Student: The target is a PilZ domain-containing protein from Betaproteobacteria: MVNYNKDIPAKMMALQLKDPTLLYNCYMPFLEHGGLFVPTEDVFSLGEDILLAVEIADYPKRFLPTKVVWINPARTSAHRPKGVGLAFSEHESCLQAKTLIEGELGPKLRSDRVTFTL

The starting design is a 76-residue minibinder: NNLRAFKVSLPDILSAKKLSEIINFLRFFAQYYKGDVELRPKKVEGGYRLSFELEVPSERIMGFVLRAIQFLIDEN

In silico complex, binder last:
């Protein structure tokens, strides 16, 4: 069980997910609270706390306390870019984001087409 | 809780969009630490200036807040 404490976060990242294909490719539904893969050339360590500034569809930018749980250190295939997987926390902003993303994805949430992570 | 109040006057002239995003960020951060936030936006030539007071646990956390605001200002 991951506990967030009040001295976090250490870094900030941005992700714009107005494109439905990009939203599908970045969403990580298999994590306990959901998550987002962020394509990036920047270097991170597992367990780093990231405040993610995300735009989902046409909703206003929101701020999500997340944690790095997965690293793709280099492009391993045409559909798997370099970047990091960010696990959503139990924070209310993350719960709301999960609901919005899954609503936007609709039937795609159950698709077996590959994403940037699985 | 051991929160300290920090008063800041941002030097940047902000668009309405950036002002809104920064205000929303500050409100998120106030809720995160369960502290108070006071927002004083002012219309000026070319946009808006923002002064604010924010309760956070330490100068280190306020340092992150200021870096995050700069990140938001610099984002396209």
């Amino acid at each position: 069980m991951v506990n967030y404490n009040k001295d976090i976060p250490a870094k900030m990242m941005a992700l714009q997910l107005k494109d439905p294909t990009l939203l599908y490719n970045c969403y990580m539904p298999f994590l306990e609270h959901g998550g987002l893969f962020v394509p990036t050339e920047d270097v991170f360590s597992l367990g780093e706390d990231i405040l993610l500034a995300v735009e989902i569809a046409d909703y206003p930018k929101r701020f999500l306390p997340t944690k790095v749980v997965w690293i793709n250190p280099a492009r391993t295939s045409a559909h798997r870019p370099k970047g990091v997987g960010l696990a959503f926390s139990e924070h209310e902003s993350c719960l709301q984001a999960k609901t919005l993303i899954e609503g936007e994805l609709g039937p795609k949430l159950r698709s077996d087409r590959v994403t940037f992570t699985l | 809780n051991n929160l300290r109040a920090f008063k800041v006057s941002l030097p940047d002239i902000l668009s309405a969009k950036k002002l809104s995003e920064i205000i929303n960020f500050l409100r998120f951060f106030a809720q995160y630490y369960k502290g108070d936030v006071e927002l004083r936006p002012k219309k000026v030539e070319g946009g808006y200036r923002l002064s604010f007071e924010l309760e956070v646990p330490s100068e280190r956390i306020m340092g992150f807040v200021l870096r995050a605001i700069q990140f938001l200002i610099d984002e396209n």

Where do they meet?

Tutor: Every structure and binding outcome here is computed, not measured. Two binder helices lie against the target's strands and loops, covering a hydrophobic surface around target Met12, Leu51, Phe63 and Pro65. Target Asp7, Glu55 and Lys61 add charges nearby. Each step alters the parent, the best design so far, and residues are the binder's unless assigned to the target.

Student: What does Phe29Leu + Ala68Phe do? Phe29 has no steady contact, and Ala68 only grazes target Met12.

Tutor: This design is predicted to bind far more tightly and becomes the parent. Leu29 meets target Ile8, while Phe68 spreads over target Ala10, Lys11, Met12 and Leu51. Tyr32 also gains a hydrogen bond to the backbone of target Asp7. The new ring probably fills space that alanine leaves empty, though either swap could contribute.

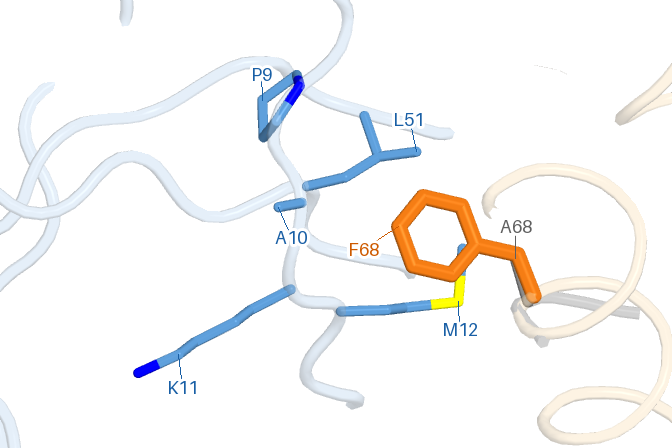
Ala68Phe beside target Ala10, Lys11, Met12 and Leu51, with the old side chain gray, the new one orange and target residues blue. Dashes in these pictures mark polar contacts in a single prediction; the discussion ignores those that don't recur across predictions.

Student: And Gln31Ser + Tyr32Gln? Gln31 has no regular partner, while Tyr32 touches target Asn5, Asp7, Ile8, Pro65 and His91 and makes that backbone bond.

Tutor: Predicted binding is much weaker, with no reliable pose from which to read contacts. Glutamine can form hydrogen bonds but lacks tyrosine's broad ring. That is a plausible cause, although Ser31 may share the blame.

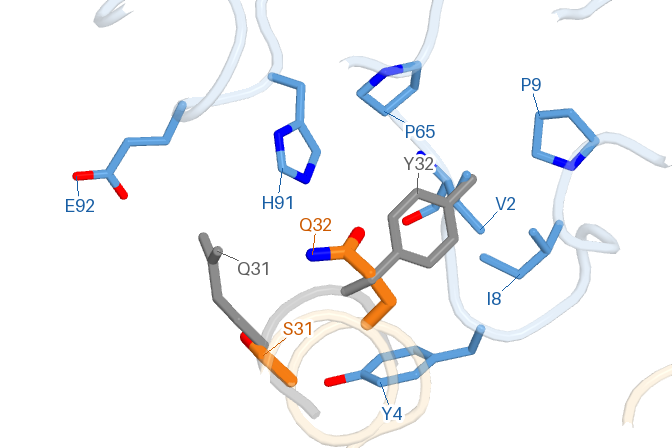
Gln31Ser + Tyr32Gln near target Ile8, Pro65 and His91.

Student: What about Leu29Phe + Arg60Glu? Leu29 rests on target Ile8, and Arg60 forms a salt bridge with target Asp7.

Tutor: The pair is predicted to bind more weakly. Phe29 still reaches target Ile8, but the bridge disappears, as does Tyr33's bond to the backbone of target Ile8. Placing an acid near another acid may hurt, and the larger ring may disturb Tyr33.

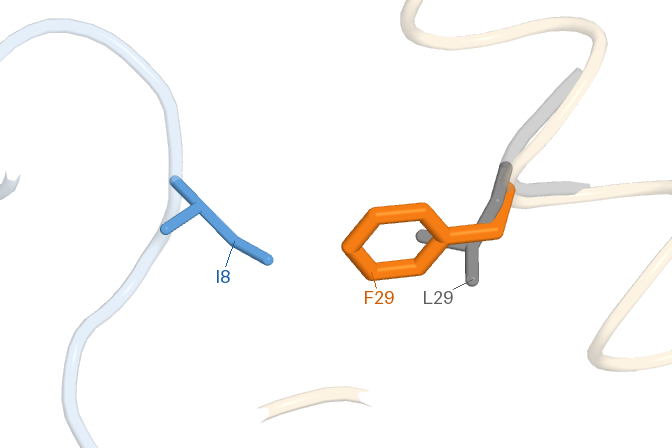
Leu29Phe next to target Ile8.

Student: How does Asn24Phe + Tyr32Gln fare? Asn24 brushes target Phe63, and Tyr32's partners include target Ile8, Pro65 and His91.

Tutor: It is expected to bind far more weakly, and its placement is uncertain. Both steps containing Tyr32Gln behave this way, which points toward the lost tyrosine without isolating it.

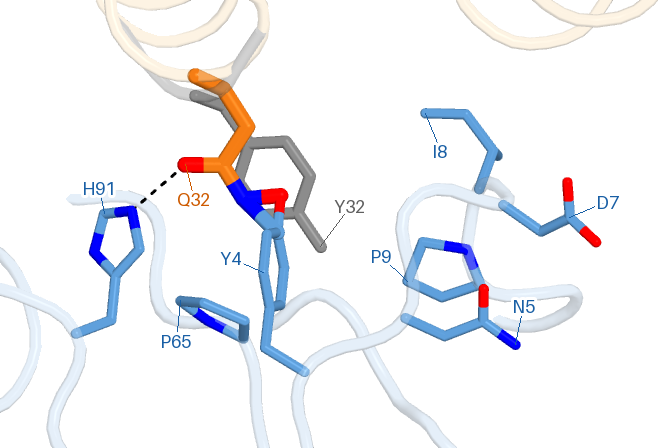
Tyr32Gln among target Asp7, Ile8, Pro65 and His91.

Student: Gln31 makes no steady contact. What happens with Gln31Leu alone?

Tutor: The model has it binding much more weakly. Leu31 finds no partner either, while Phe68 loses target Ala10 and Lys11, and Phe25 loses target Met12. The effect seems indirect, since contacts at position 31 cannot explain it.

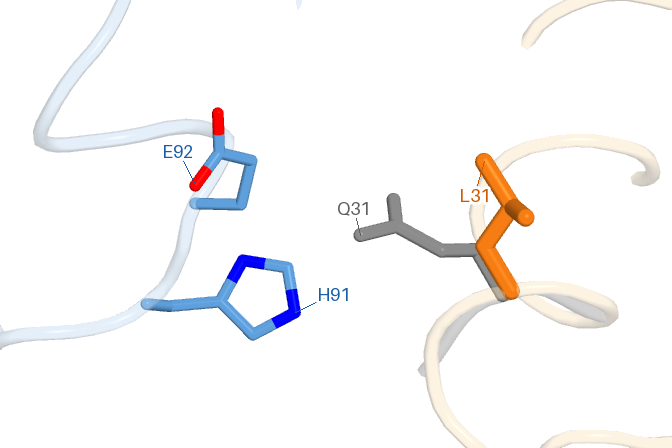
Gln31Leu with target His91 and Glu92.

Student: And Ile61Val, where isoleucine leans on target Asp7?

Tutor: Predicted binding is about the same, so the parent stays. The shorter valine only skims target Asp7, suggesting that close packing here adds little.

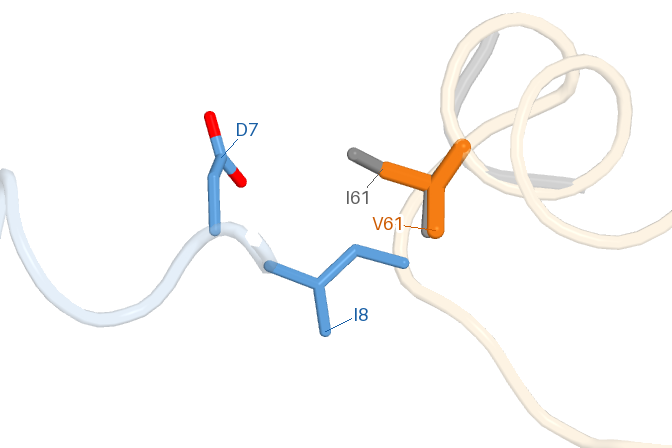
Ile61Val beside target Asp7 and Ile8.

Student: Phe68 covers target Ala10, Lys11, Met12 and Leu51. What does Phe68Ile do?

Tutor: It is predicted to bind far more weakly. Of those partners, Ile68 keeps only target Met12. This single swap shows that being hydrophobic is not enough here, probably because a short, branched side chain lacks the ring's reach.

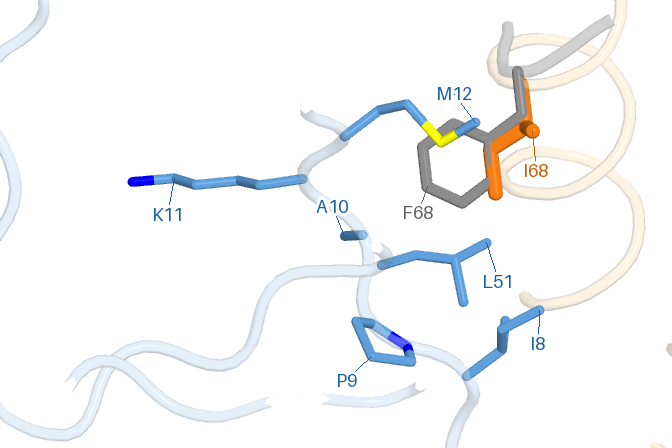
Phe68Ile with target Ala10, Lys11, Met12 and Leu51.

Student: What of Asn24Met + Tyr33Leu? Asn24 grazes target Phe63, while Tyr33 lies against target Ile8 and hydrogen-bonds to its backbone.

Tutor: Much weaker binding is predicted, and the binder shifts. Met24 only brushes target Pro60, Lys61 and Phe63. Leu33 still touches target Ile8 but has no hydroxyl for the bond, and Arg60's salt bridge also goes. Tyr33 may help position the binder along this loop, though the swaps are not separated.

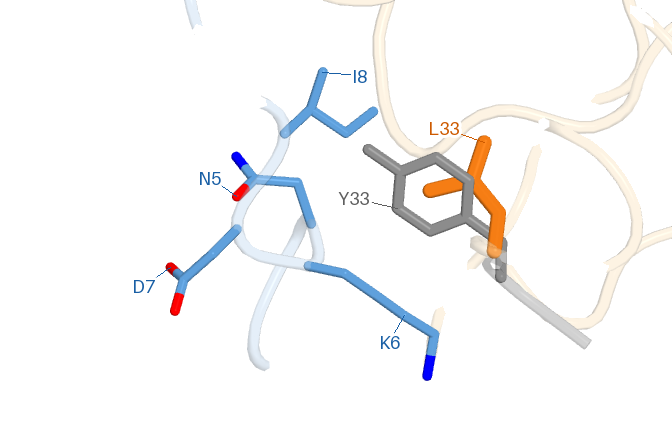
Tyr33Leu along target Asn5, Lys6, Asp7 and Ile8.

Student: And Gln31Tyr + Phe68Trp? Gln31 has no steady partner, and Phe68 sits against the patch around target Met12.

Tutor: This variant is modelled as binding far more weakly, without a trustworthy pose. Tryptophan may be too bulky, but position 31 is sensitive on its own, so the cause stays open.

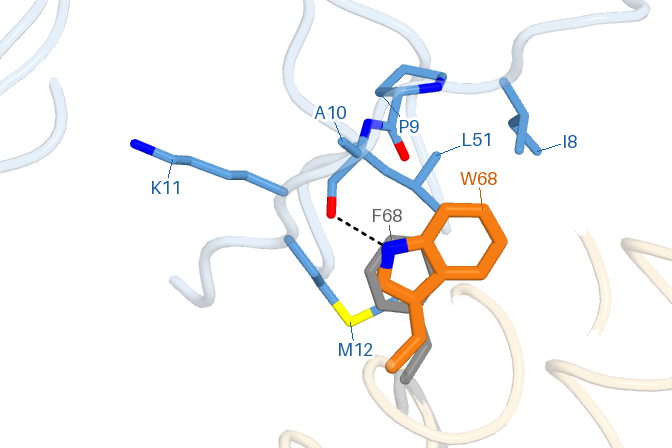
Phe68Trp near target Ala10, Met12 and Leu51.

Student: How about Phe28Thr + Tyr32Leu? Phe28 touches target Leu51, Phe63, Pro65, His91 and Ser93, sharing the proline and histidine with Tyr32.

Tutor: Predicted binding weakens sharply, and no dependable arrangement emerges. These rings sit a helical turn apart, so replacing both with smaller side chains probably removes a continuous packing surface.

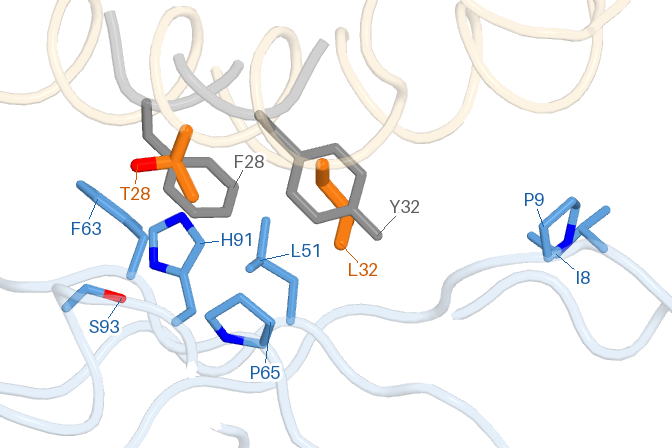
Phe28Thr + Tyr32Leu with target Leu51, Phe63, Pro65 and His91.

Student: What does Arg60Gln do, given the arginine's bridge to target Asp7?

Tutor: The design is predicted to bind more weakly. Neutral Gln60 makes no lasting contact, Phe68 loses target Ala10 and Lys11, and Phe25 loses target Met12. In this parent, the cost could come from that altered packing as well as the missing bridge.

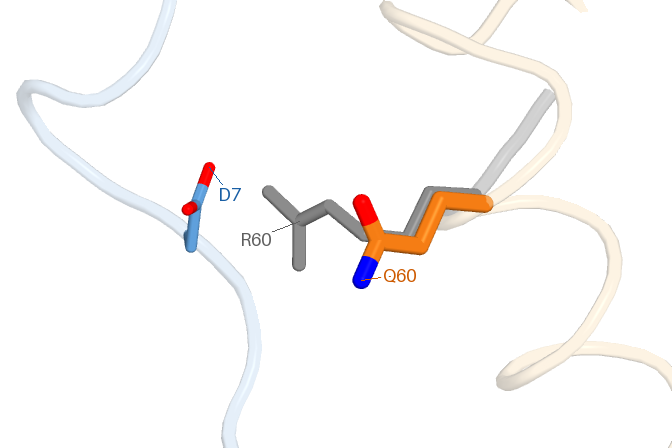
Arg60Gln beside target Asp7.

Student: And Glu21Asp? Glu21 forms a salt bridge with target Lys61 and lies near the like charge of target Glu55.

Tutor: This one is predicted to bind more tightly and becomes the parent. Asp21 still touches target Lys61, without the bridge, and remains near target Glu55. Leu72 now reaches that lysine too. A shorter acid may let its neighbors settle better, but the contacts offer no clear explanation.

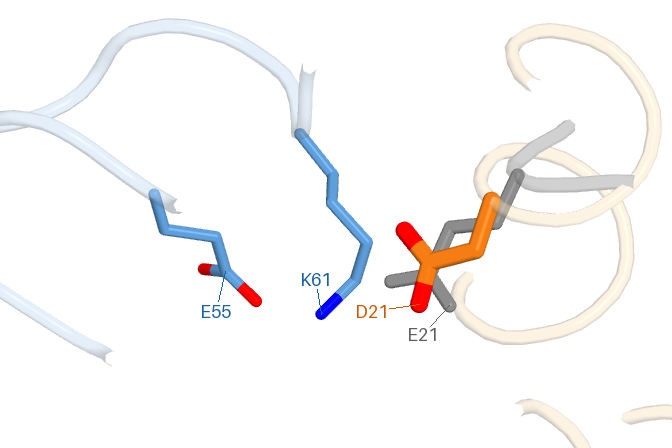
Glu21Asp with target Glu55 and Lys61.

Student: What about Phe68Val + Leu72Glu? Phe68's patch now includes target Ile8, and Leu72 contacts target Met12, Lys61 and Phe63.

Tutor: Together they give far weaker predicted binding. Val68 retains only target Met12. Glu72 gains a salt bridge to target Lys61 but gives up both hydrophobic partners. The charge pair apparently cannot repay so much lost nonpolar packing.

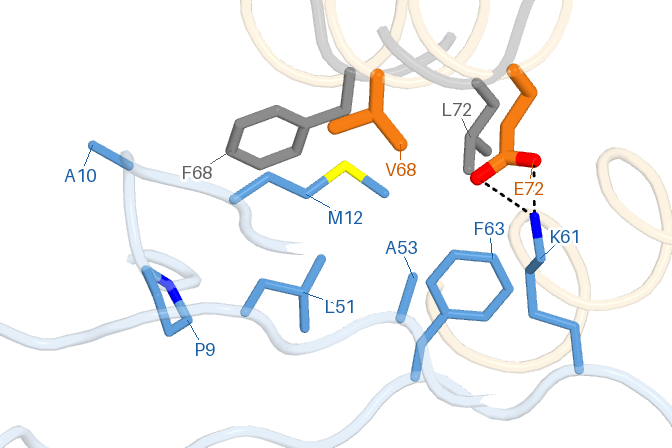
Phe68Val + Leu72Glu among target Met12, Leu51, Lys61 and Phe63.

Student: And Tyr33Ser + Glu75Gln? Tyr33 bonds to the backbone of target Ile8, while Glu75 hydrogen-bonds to target Gln16 and pairs with target Lys61.

Tutor: The result is expected to bind much more weakly. Ser33 has no steady contact, and Gln75 merely grazes target Ala14. Arg60 and Ile61 also lose target Asp7. Polar anchors vanish in separate parts of the site, and either loss could matter.

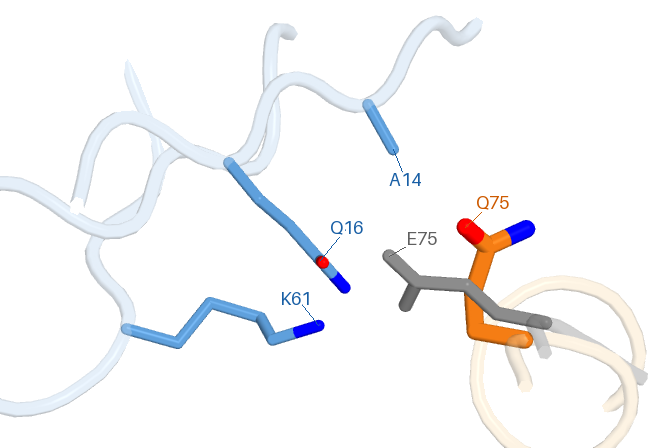
Glu75Gln near target Ala14, Gln16 and Lys61.

Student: How does Phe68Trp + Glu75Gln compare? It replaces the ring on target Met12 and the acid paired with target Lys61.

Tutor: It is predicted to bind far more weakly than the parent. Trp68 hydrogen-bonds to the backbone of target Pro9 and Ala10 but leaves target Lys11 and Leu51. Tyr32 and Tyr33 lose their backbone bonds, and Gln75 again only brushes target Ala14. The larger ring may disrupt the fit along the loop, though the missing acid could also count.

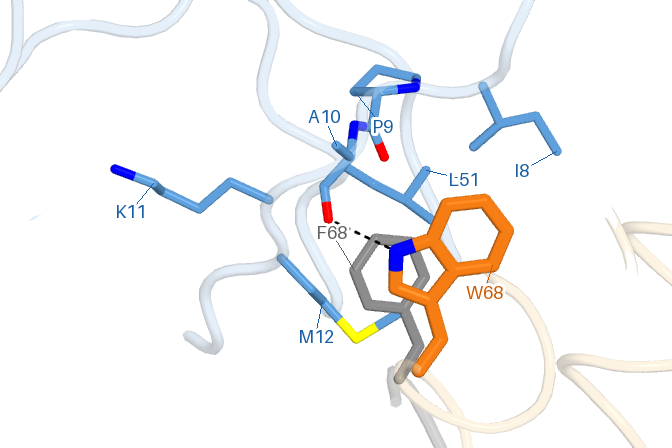
Phe68Trp beside target Ile8, Pro9, Ala10 and Met12.

Student: What happens with Tyr33Arg + Lys34Gln? Tyr33 holds target Ile8, and Lys34 lightly touches target Val2 and Tyr4.

Tutor: Computed binding is much weaker. Arg33 still lies against target Ile8 but bonds to the backbone of target Lys6 instead, while Gln34 has no regular partner. Arg60 and Ile61 lose target Asp7. A relocated hydrogen bond may be a poor substitute, although Gln34's share is unknown.

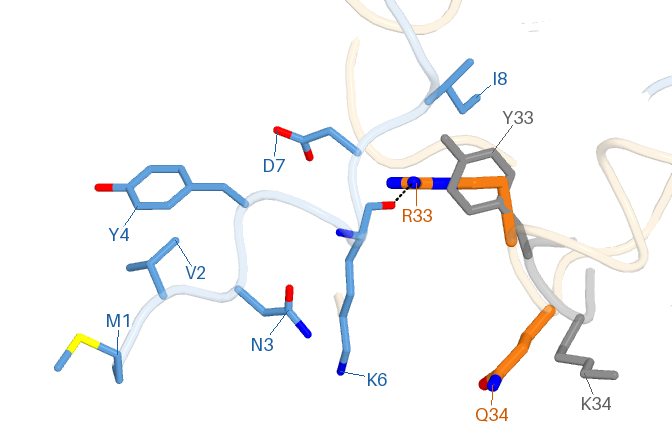
Tyr33Arg + Lys34Gln with target Val2, Tyr4, Lys6 and Ile8.

Student: And Phe64Thr + Phe71Gln? Phe64 rests on target Ala10, and Phe71 on target Met12, Met13 and Ala14.

Tutor: The pair is predicted to bind more tightly, and both swaps enter the parent. Thr64 meets target Ile8. Gln71 keeps contact with target Met12 and hydrogen-bonds to its backbone, while Asn24 gains a bond to the backbone of target Lys61. An amide may suit exposed strand backbone better than a ring does, but neither swap can take sole credit.

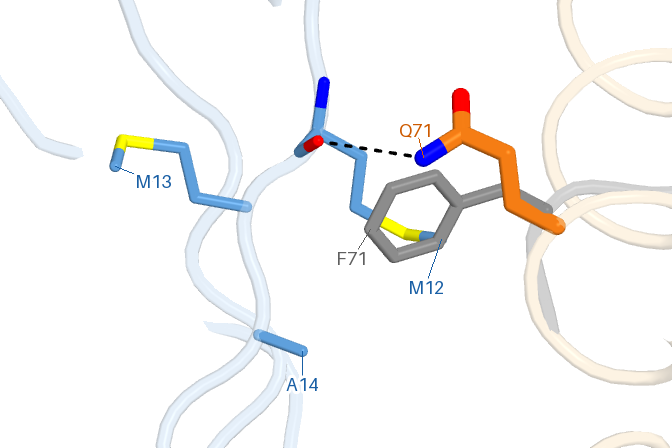
Phe71Gln along target Met12, Met13 and Ala14.

Student: Arg60 still bridges to target Asp7. What does Arg60Gln do in this parent?

Tutor: Predicted binding is essentially unchanged, so the parent keeps arginine. Gln60 again loses the bridge, but this time the other contacts hold. The bridge seems dispensable when the surrounding packing survives.

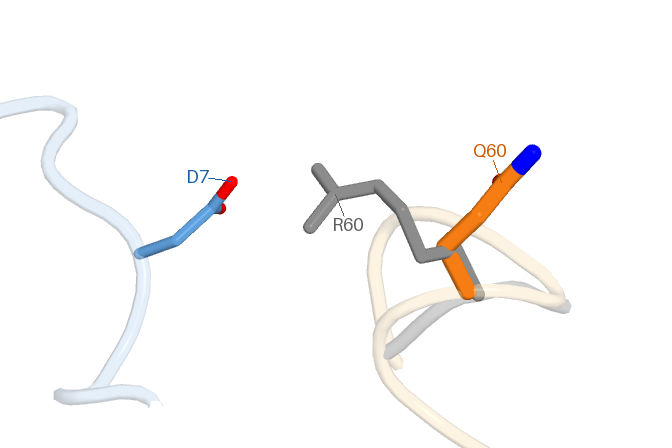
Arg60Gln with target Asp7.

Student: What about Tyr33Asn, at the tyrosine that touches target Ile8 and bonds to its backbone?

Tutor: It is predicted to bind far more weakly. Asn33 touches target Ile8 without the bond, the binder shifts, and Asn24 and Tyr32 lose their backbone bonds too. Considering leucine, serine and arginine as well, tyrosine probably supplies a particular combination of reach, packing and hydroxyl placement.

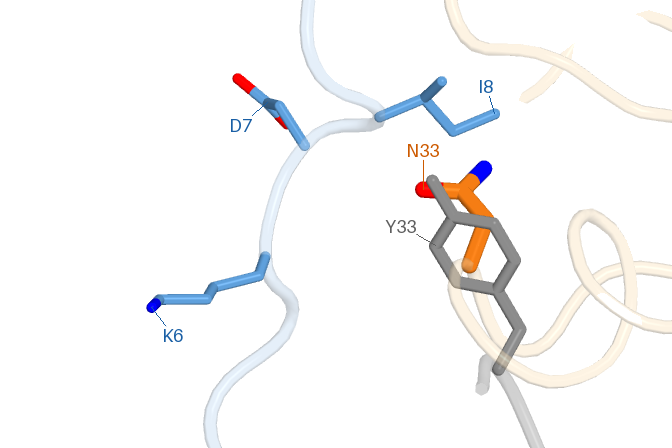
Tyr33Asn beside target Lys6, Asp7 and Ile8.

Student: Which design comes out best overall?

Tutor: The one carrying Glu21Asp + Phe29Leu + Phe64Thr + Ala68Phe + Phe71Gln. It has a confidently modelled interface and is predicted to bind far more tightly than the start. Its sequence is: NNLRAFKVSLPDILSAKKLSDIINFLRFLAQYYKGDVELRPKKVEGGYRLSFELEVPSERIMGTVLRFIQQLIDEN

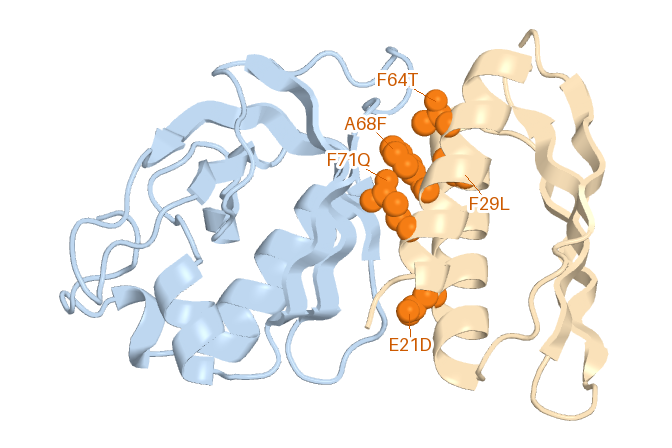
The final complex, with the target pale blue, the binder pale orange and side chains that differ from the start as orange spheres.

Student: So what does this target want from a binder?

Tutor: The predictions favor well-fitted aromatic rings combined with hydrogen bonds to the target's backbone. Single swaps make the clearest case for Phe68, spanning the patch around target Met12 and Leu51, and Tyr33, anchored at target Ile8. Paired swaps support Phe28 and Tyr32 over target Pro65 and His91, a nonpolar Leu72, and an acidic Glu75 by target Gln16 and Lys61.

They also favor the shorter acid at position 21, leucine at 29 alongside Phe68, and threonine at 64 together with glutamine at 71. Position 61 tolerates valine, and the value of Arg60 depends on the parent. They argue against shrinking or enlarging Phe68, replacing Tyr32 or Tyr33, trading hydrophobic packing for a salt bridge, or assuming that Gln31 is free to change because it makes no steady contact.